Side-chain changes in a minibinder against a Methylorubrum endonuclease

The starting design was a helical minibinder of 82 residues, lying with its first two helices against a largely hydrophobic patch on a Methylorubrum endonuclease.

Target sequence: MICAVYLLAHKRDGTLYLGVTKDLSRRIWEHKTKAAPGFSARYAVDRLVWYEVYDRIDEAIAPEKALKKWRRAWKVALIEAMNPDWSDLYERLNA

Starting design: NNEEEEEAAFLVPVMVTALLNGNDKFGIELLKKFIPGVDEKEFKKAFAALEKAKKAGASKKELEKVAKKELKKLRKEAKKNQ

Structure prediction before any mutation:
């Protein structure tokens, strides 16, 4: 299981969703299958475009809260620093 | 200065993320936008310092400390050219 802070996007430069989870693979699967009702399901925001791994979930809380307050342009820069193509990183988790 | 601290809270994680993902060119171009008037070689030196620390086994937190130090150097260089 992977604890992570993550960003989903609808498409390149699209609507962003910020989340935190104890199990990244399962949580992204829930978003993609709409088993996670709410914002991501309503707006089809299910492409994993960025994530940061933590050893424990309690270490992810402050980073998630800080990132929530970032300007959109800063979140976009963070995504592109990892993933300039805005590729769906979900396949990377399965490797 | 409060603005510089806010920028560091964003620029430091982005510098480290770019380094760890092999996207140093993106990181340099971003820094140029926030720290104008600095020769590109100084930005390359900053990423070289991060790379050296990474090869020496630096953790992500240690890389962030190096990035903070390098960011201060870049800002000093920018002020020198004013």

On binder helix 1, F10, P13, V14, T17 and N21 covered the target's W70, W74, A77, L78, A81 and M82. The binder's loop residue N23 hydrogen-bonded to the target backbone, F26 and L30 packed in from helix 2, and K60 on helix 4 paired with the target's E52. All structures and binding effects here were computed by judging a modelled interface, and none was measured.

The first variant combined E6A in helix 1 with F26L in helix 2. E6 had grazed the target's W74, and F26 had rested on its A77, E80 and A81. Relative to the starting design, the pair made the predicted interaction much weaker. No reliable pose emerged, and neither substitution could be singled out.

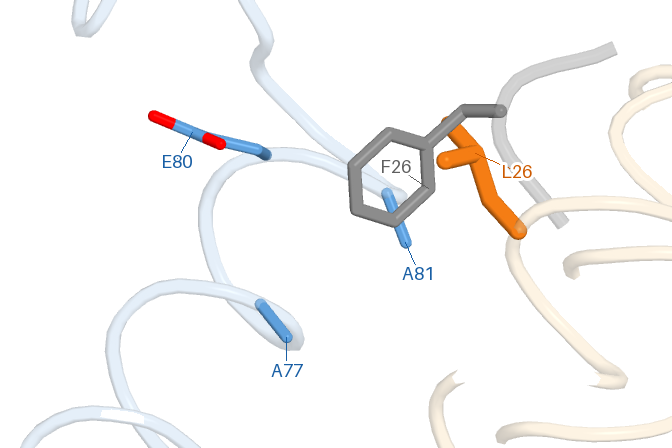
F26L beside the target's A77, E80 and A81, with the old side chain gray, the new one orange and target residues blue. In every panel, a dashed line is a polar contact in that particular model; the discussion ignores those that don't recur across predictions.

K25D reversed a charge in helix 2, where the lysine had made no lasting target contact. With it present, the binder's modelled hold loosened sharply. The binder could not be placed with confidence, which the contacts did not explain.

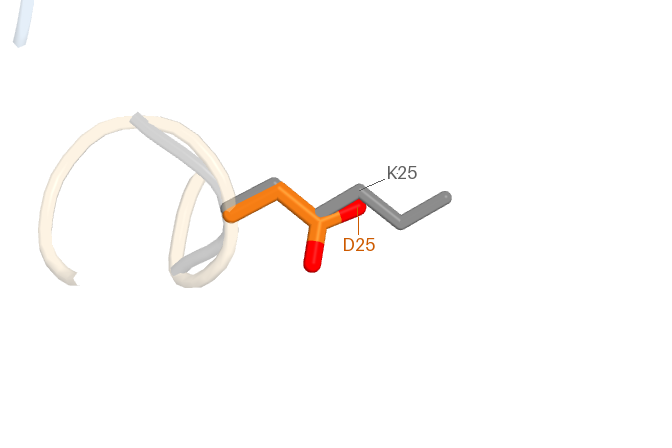
K25D laid onto the earlier pose, with no target residue near enough to draw.

F10L replaced the helix 1 ring that lay against the target's W70, W74 and A77. Swapping it in gave a weaker predicted binder. The pose shifted, leaving L10 on the target's W50, P63, L67 and W70. Binder E6 gained a salt bridge to target K69, but P13 and T17 lost packing. The aromatic ring probably helped locate the helix against the tryptophans.

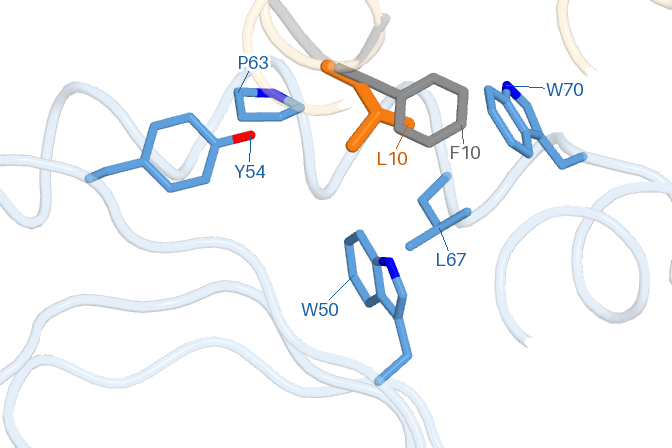
F10L with the old binder laid onto the new pose, near the target's W50, Y54, P63, L67 and W70.

E6G and F10R came together, removing both the light touch on the target's W74 and the ring beside it. Their introduction severely compromised the computed affinity. No dependable pose remained. Glycine tends to destabilize helices and arginine brings charge to a hydrophobic patch, so either could have contributed.

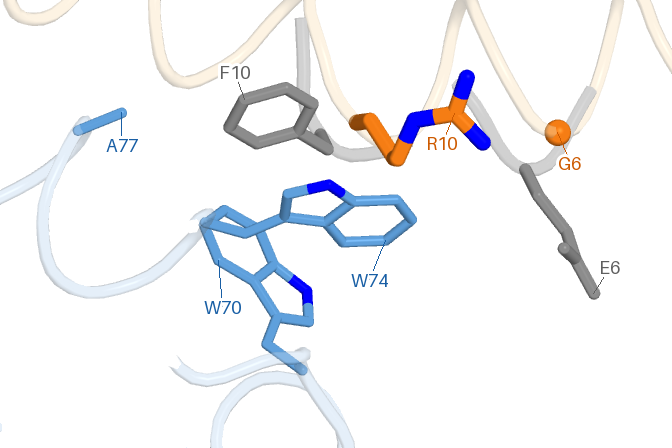
F10R and E6G laid onto the earlier pose, near the target's W70, W74 and A77.

G37D altered a binder loop residue with no persistent target contact. Relative to the running best, it made the predicted interaction stronger, and it was carried forward. D37 made no lasting contact either, so any benefit was presumably indirect, perhaps through a less flexible loop.

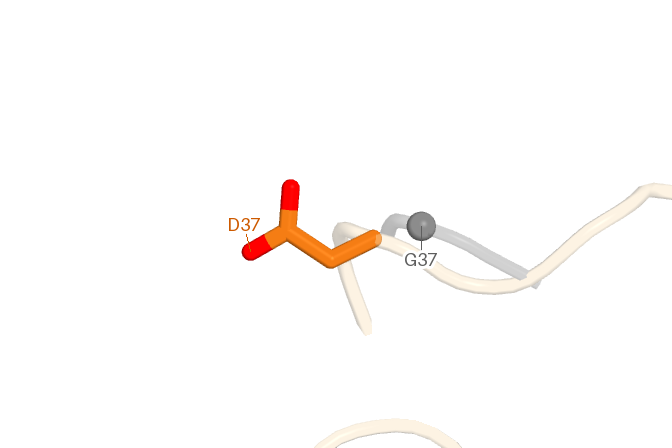
G37D, with no target residue near enough to draw.

V14L and N21M changed two helix 1 residues that had packed on the target's L78 and M82, respectively. With both present, the modelled hold became far looser. The complex had no trustworthy arrangement. Either larger side chain might have crowded the interface.

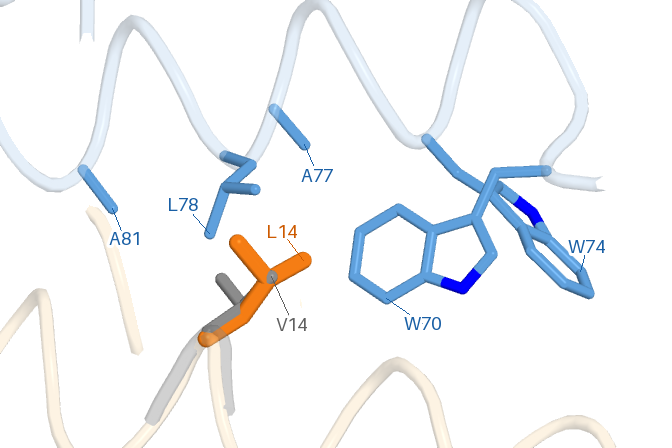
V14L laid onto the earlier pose, near the target's W70, W74, A77, L78 and A81.

The next variant paired A18T in helix 1 with K60R in helix 4. A18 had brushed the target's A81, while K60 had packed and formed a salt bridge with its E52. Swapping these in left a much weaker predicted binder. The pose was uncertain, and this variant alone could not separate the two effects.

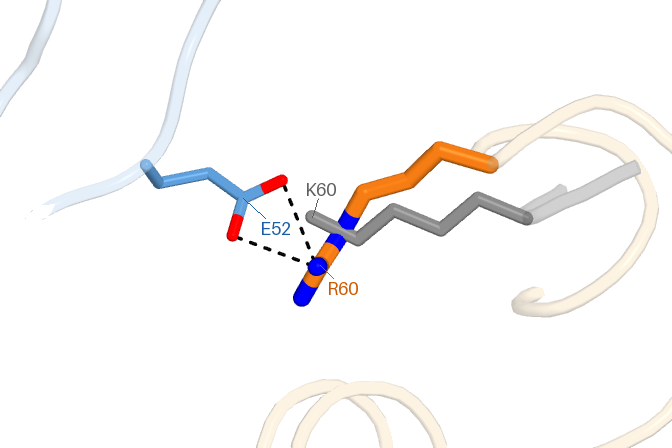
K60R beside the target's E52.

N21F put an aromatic ring where the binder's asparagine had met the target's M82. Introduced alone, it greatly reduced the expected affinity. F21 still packed on M82, so keeping that contact was not enough. The ring may have been too bulky for this end of helix 1.

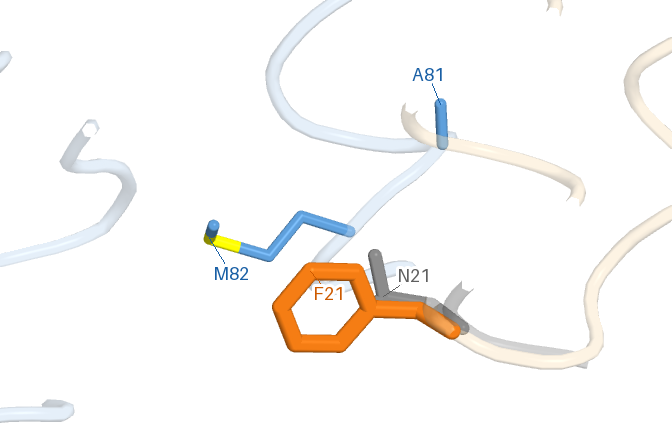
N21F beside the target's A81 and M82.

N21D kept the shape of that same M82 contact residue while adding a negative charge. Relative to the running best, it made the computed interaction much weaker. No convincing pose was found. Since both phenylalanine and aspartate fared badly, the position seemed to need a side chain that was both small and neutral.

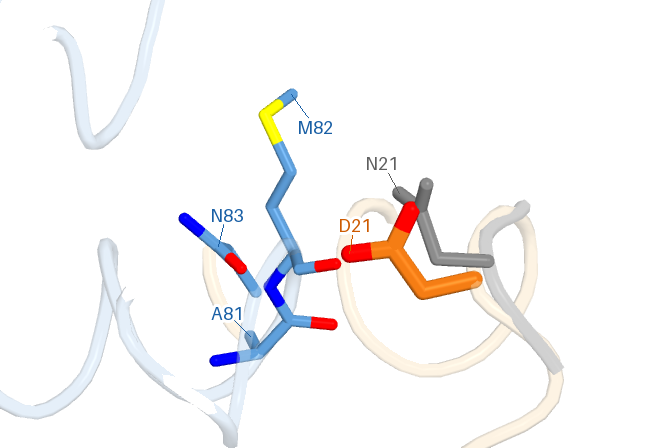
N21D laid onto the earlier pose, near the target's A81, M82 and N83.

K60R was then made alone, replacing the lysine paired with the target's E52. With arginine there, the predicted hold slackened greatly. Again the binder had no reliable placement. This substitution was enough to account for the earlier result with A18T, leaving threonine's own effect unknown. Arginine kept the charge, so its broader tip may have fitted poorly.

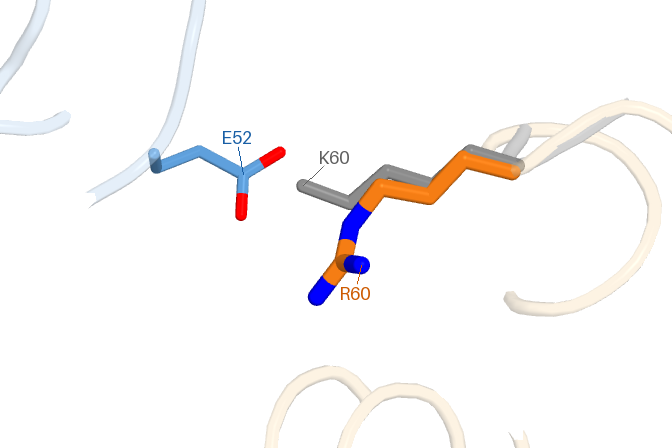
K60R laid onto the earlier pose, beside the target's E52.

N23M replaced the loop asparagine that hydrogen-bonded to the backbone of the target's A81. Swapping it in produced a far weaker binder in the prediction. No pose could be trusted. Methionine's side chain cannot donate a hydrogen bond, so a polar anchor was probably lost.

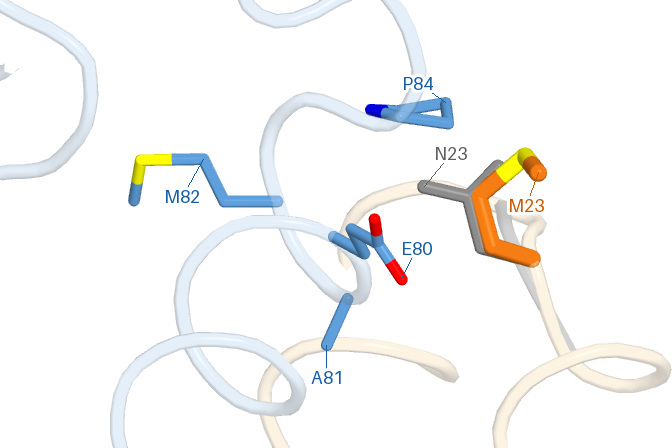
N23M laid onto the earlier pose, near the target's E80, A81, M82 and P84.

P13A replaced a proline within helix 1 that had packed on the target's W70. Its introduction greatly improved the computed affinity, and it joined G37D in the running best. A13 only skimmed the target's W70 and L78, but binder E6 and E7 now packed on target W74. Proline interrupts a helix's backbone hydrogen bonding, so alanine probably allowed a more regular helix that seated better.

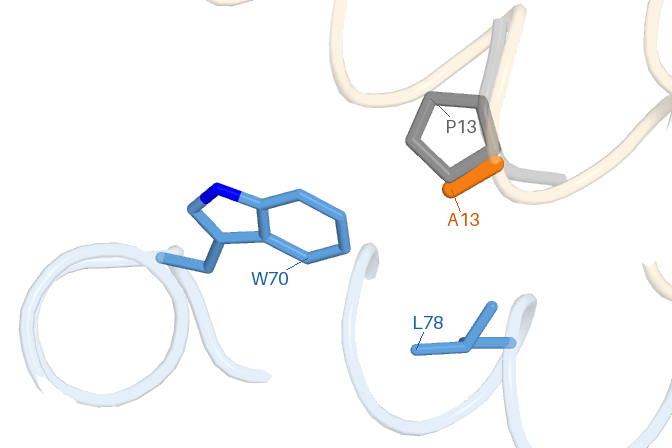
P13A beside the target's W70 and L78.

N23H returned to the loop residue bonded to the backbone of the target's A81. Relative to the running best, the predicted interaction was about equally strong, and asparagine was retained. H23 kept the hydrogen bond and added packing on the target's M82 and P84. Set beside methionine, this suggested that the bond mattered more than extra packing.

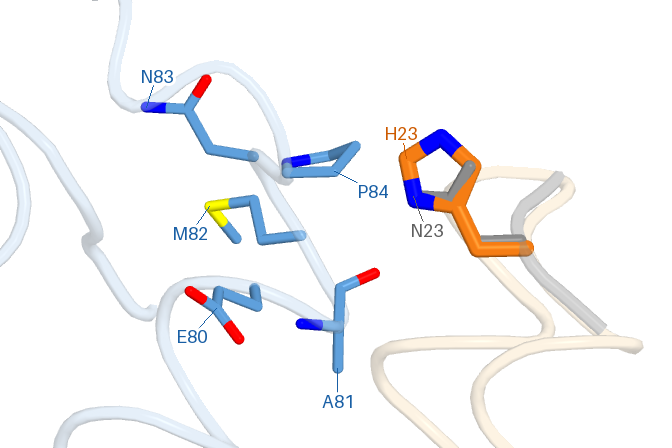
N23H among the target's E80, A81, M82, N83 and P84.

E6L and K60E changed the glutamate now resting on the target's W74 and the lysine paired with its E52. With both present, the modelled hold loosened markedly. L6 still packed on W74, and binder E3 gained a salt bridge to target R71, but E60 placed a negative charge close to E52. Repulsion was the likelier cause, although neither substitution was tested alone.

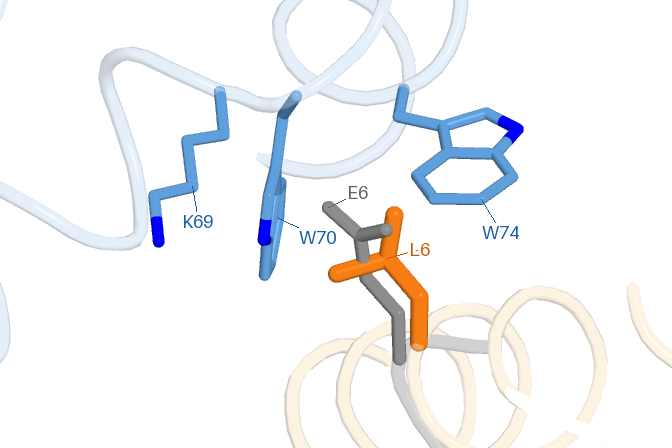
E6L near the target's K69, W70 and W74.

A18L enlarged the helix 1 alanine that just reached the target's A81. Swapping it in gave a weaker predicted binder. L18 packed on A81, and binder L30 and F34 gained contacts, but T17 lost the target's L78 and F26 lost its A77 and A81. The leucine probably displaced its neighbors.

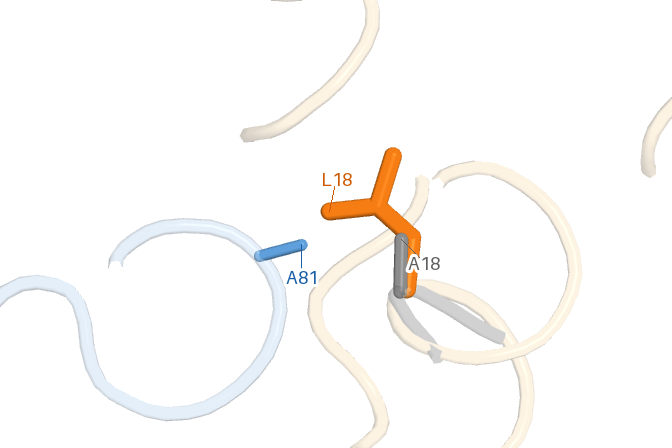
A18L beside the target's A81.

E7Y in helix 1 came with F26K in helix 2. E7 had packed on the target's W74, and F26 on its A77, E80 and A81. Together they improved the expected affinity, and both were kept. Y7 lay against W74, while K26 packed on the target's E80 and P84 and formed a salt bridge with E80. Binder N23 and L30 gained packing, whereas E6 and K60 lost some. Aromatic contact and charge pairing were both plausible reasons, and the credit could not be divided.

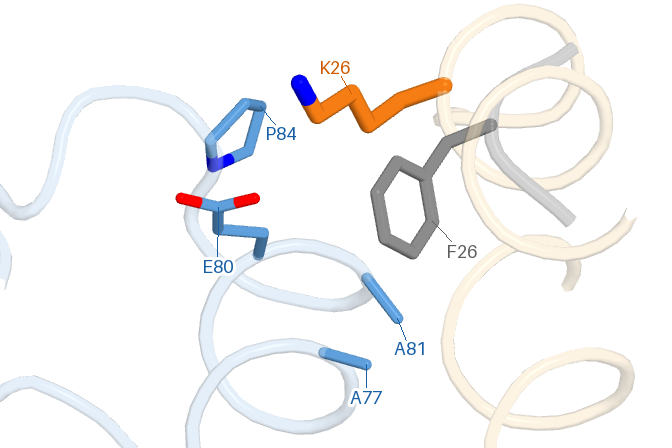
F26K near the target's A77, E80, A81 and P84.

That variant was the best overall, carrying E7Y, P13A, F26K and G37D. Its modelled interface was confident, and its predicted binding was far stronger than the starting design's.

Final design: NNEEEEYAAFLVAVMVTALLNGNDKKGIELLKKFIPDVDEKEFKKAFAALEKAKKAGASKKELEKVAKKELKKLRKEAKKNQ

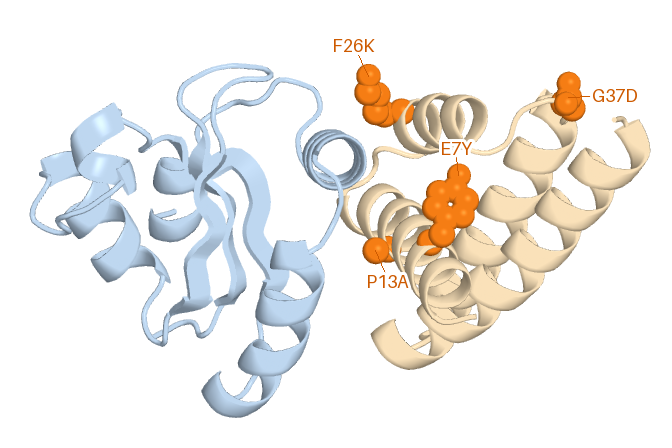
The final complex, with the target pale blue, the binder pale orange and the side chains changed from the start as orange spheres.

For this target, the predictions favored an unbroken helix 1, with alanine at 13 and phenylalanine at 10 against the target's W70, W74 and A77. The binder's V14, T17, L30 and F34 completed the packing along the target helix from W74 to M82. Position 18 did better small, and position 21 as a compact, neutral asparagine. Position 23 appeared to need a hydrogen-bond donor, asparagine or histidine, for the backbone of target A81. Lysine was preferred at 60, facing target E52. Tyrosine at 7 and lysine at 26, facing target W74 and E80, were favored as a pair, and aspartate at 37 helped without steady contact. The predictions argued against proline at 13, loss of the ring at 10, bulk at 18 or 21, aspartate at 21 or 25, methionine at 23, and arginine or probably glutamate at 60.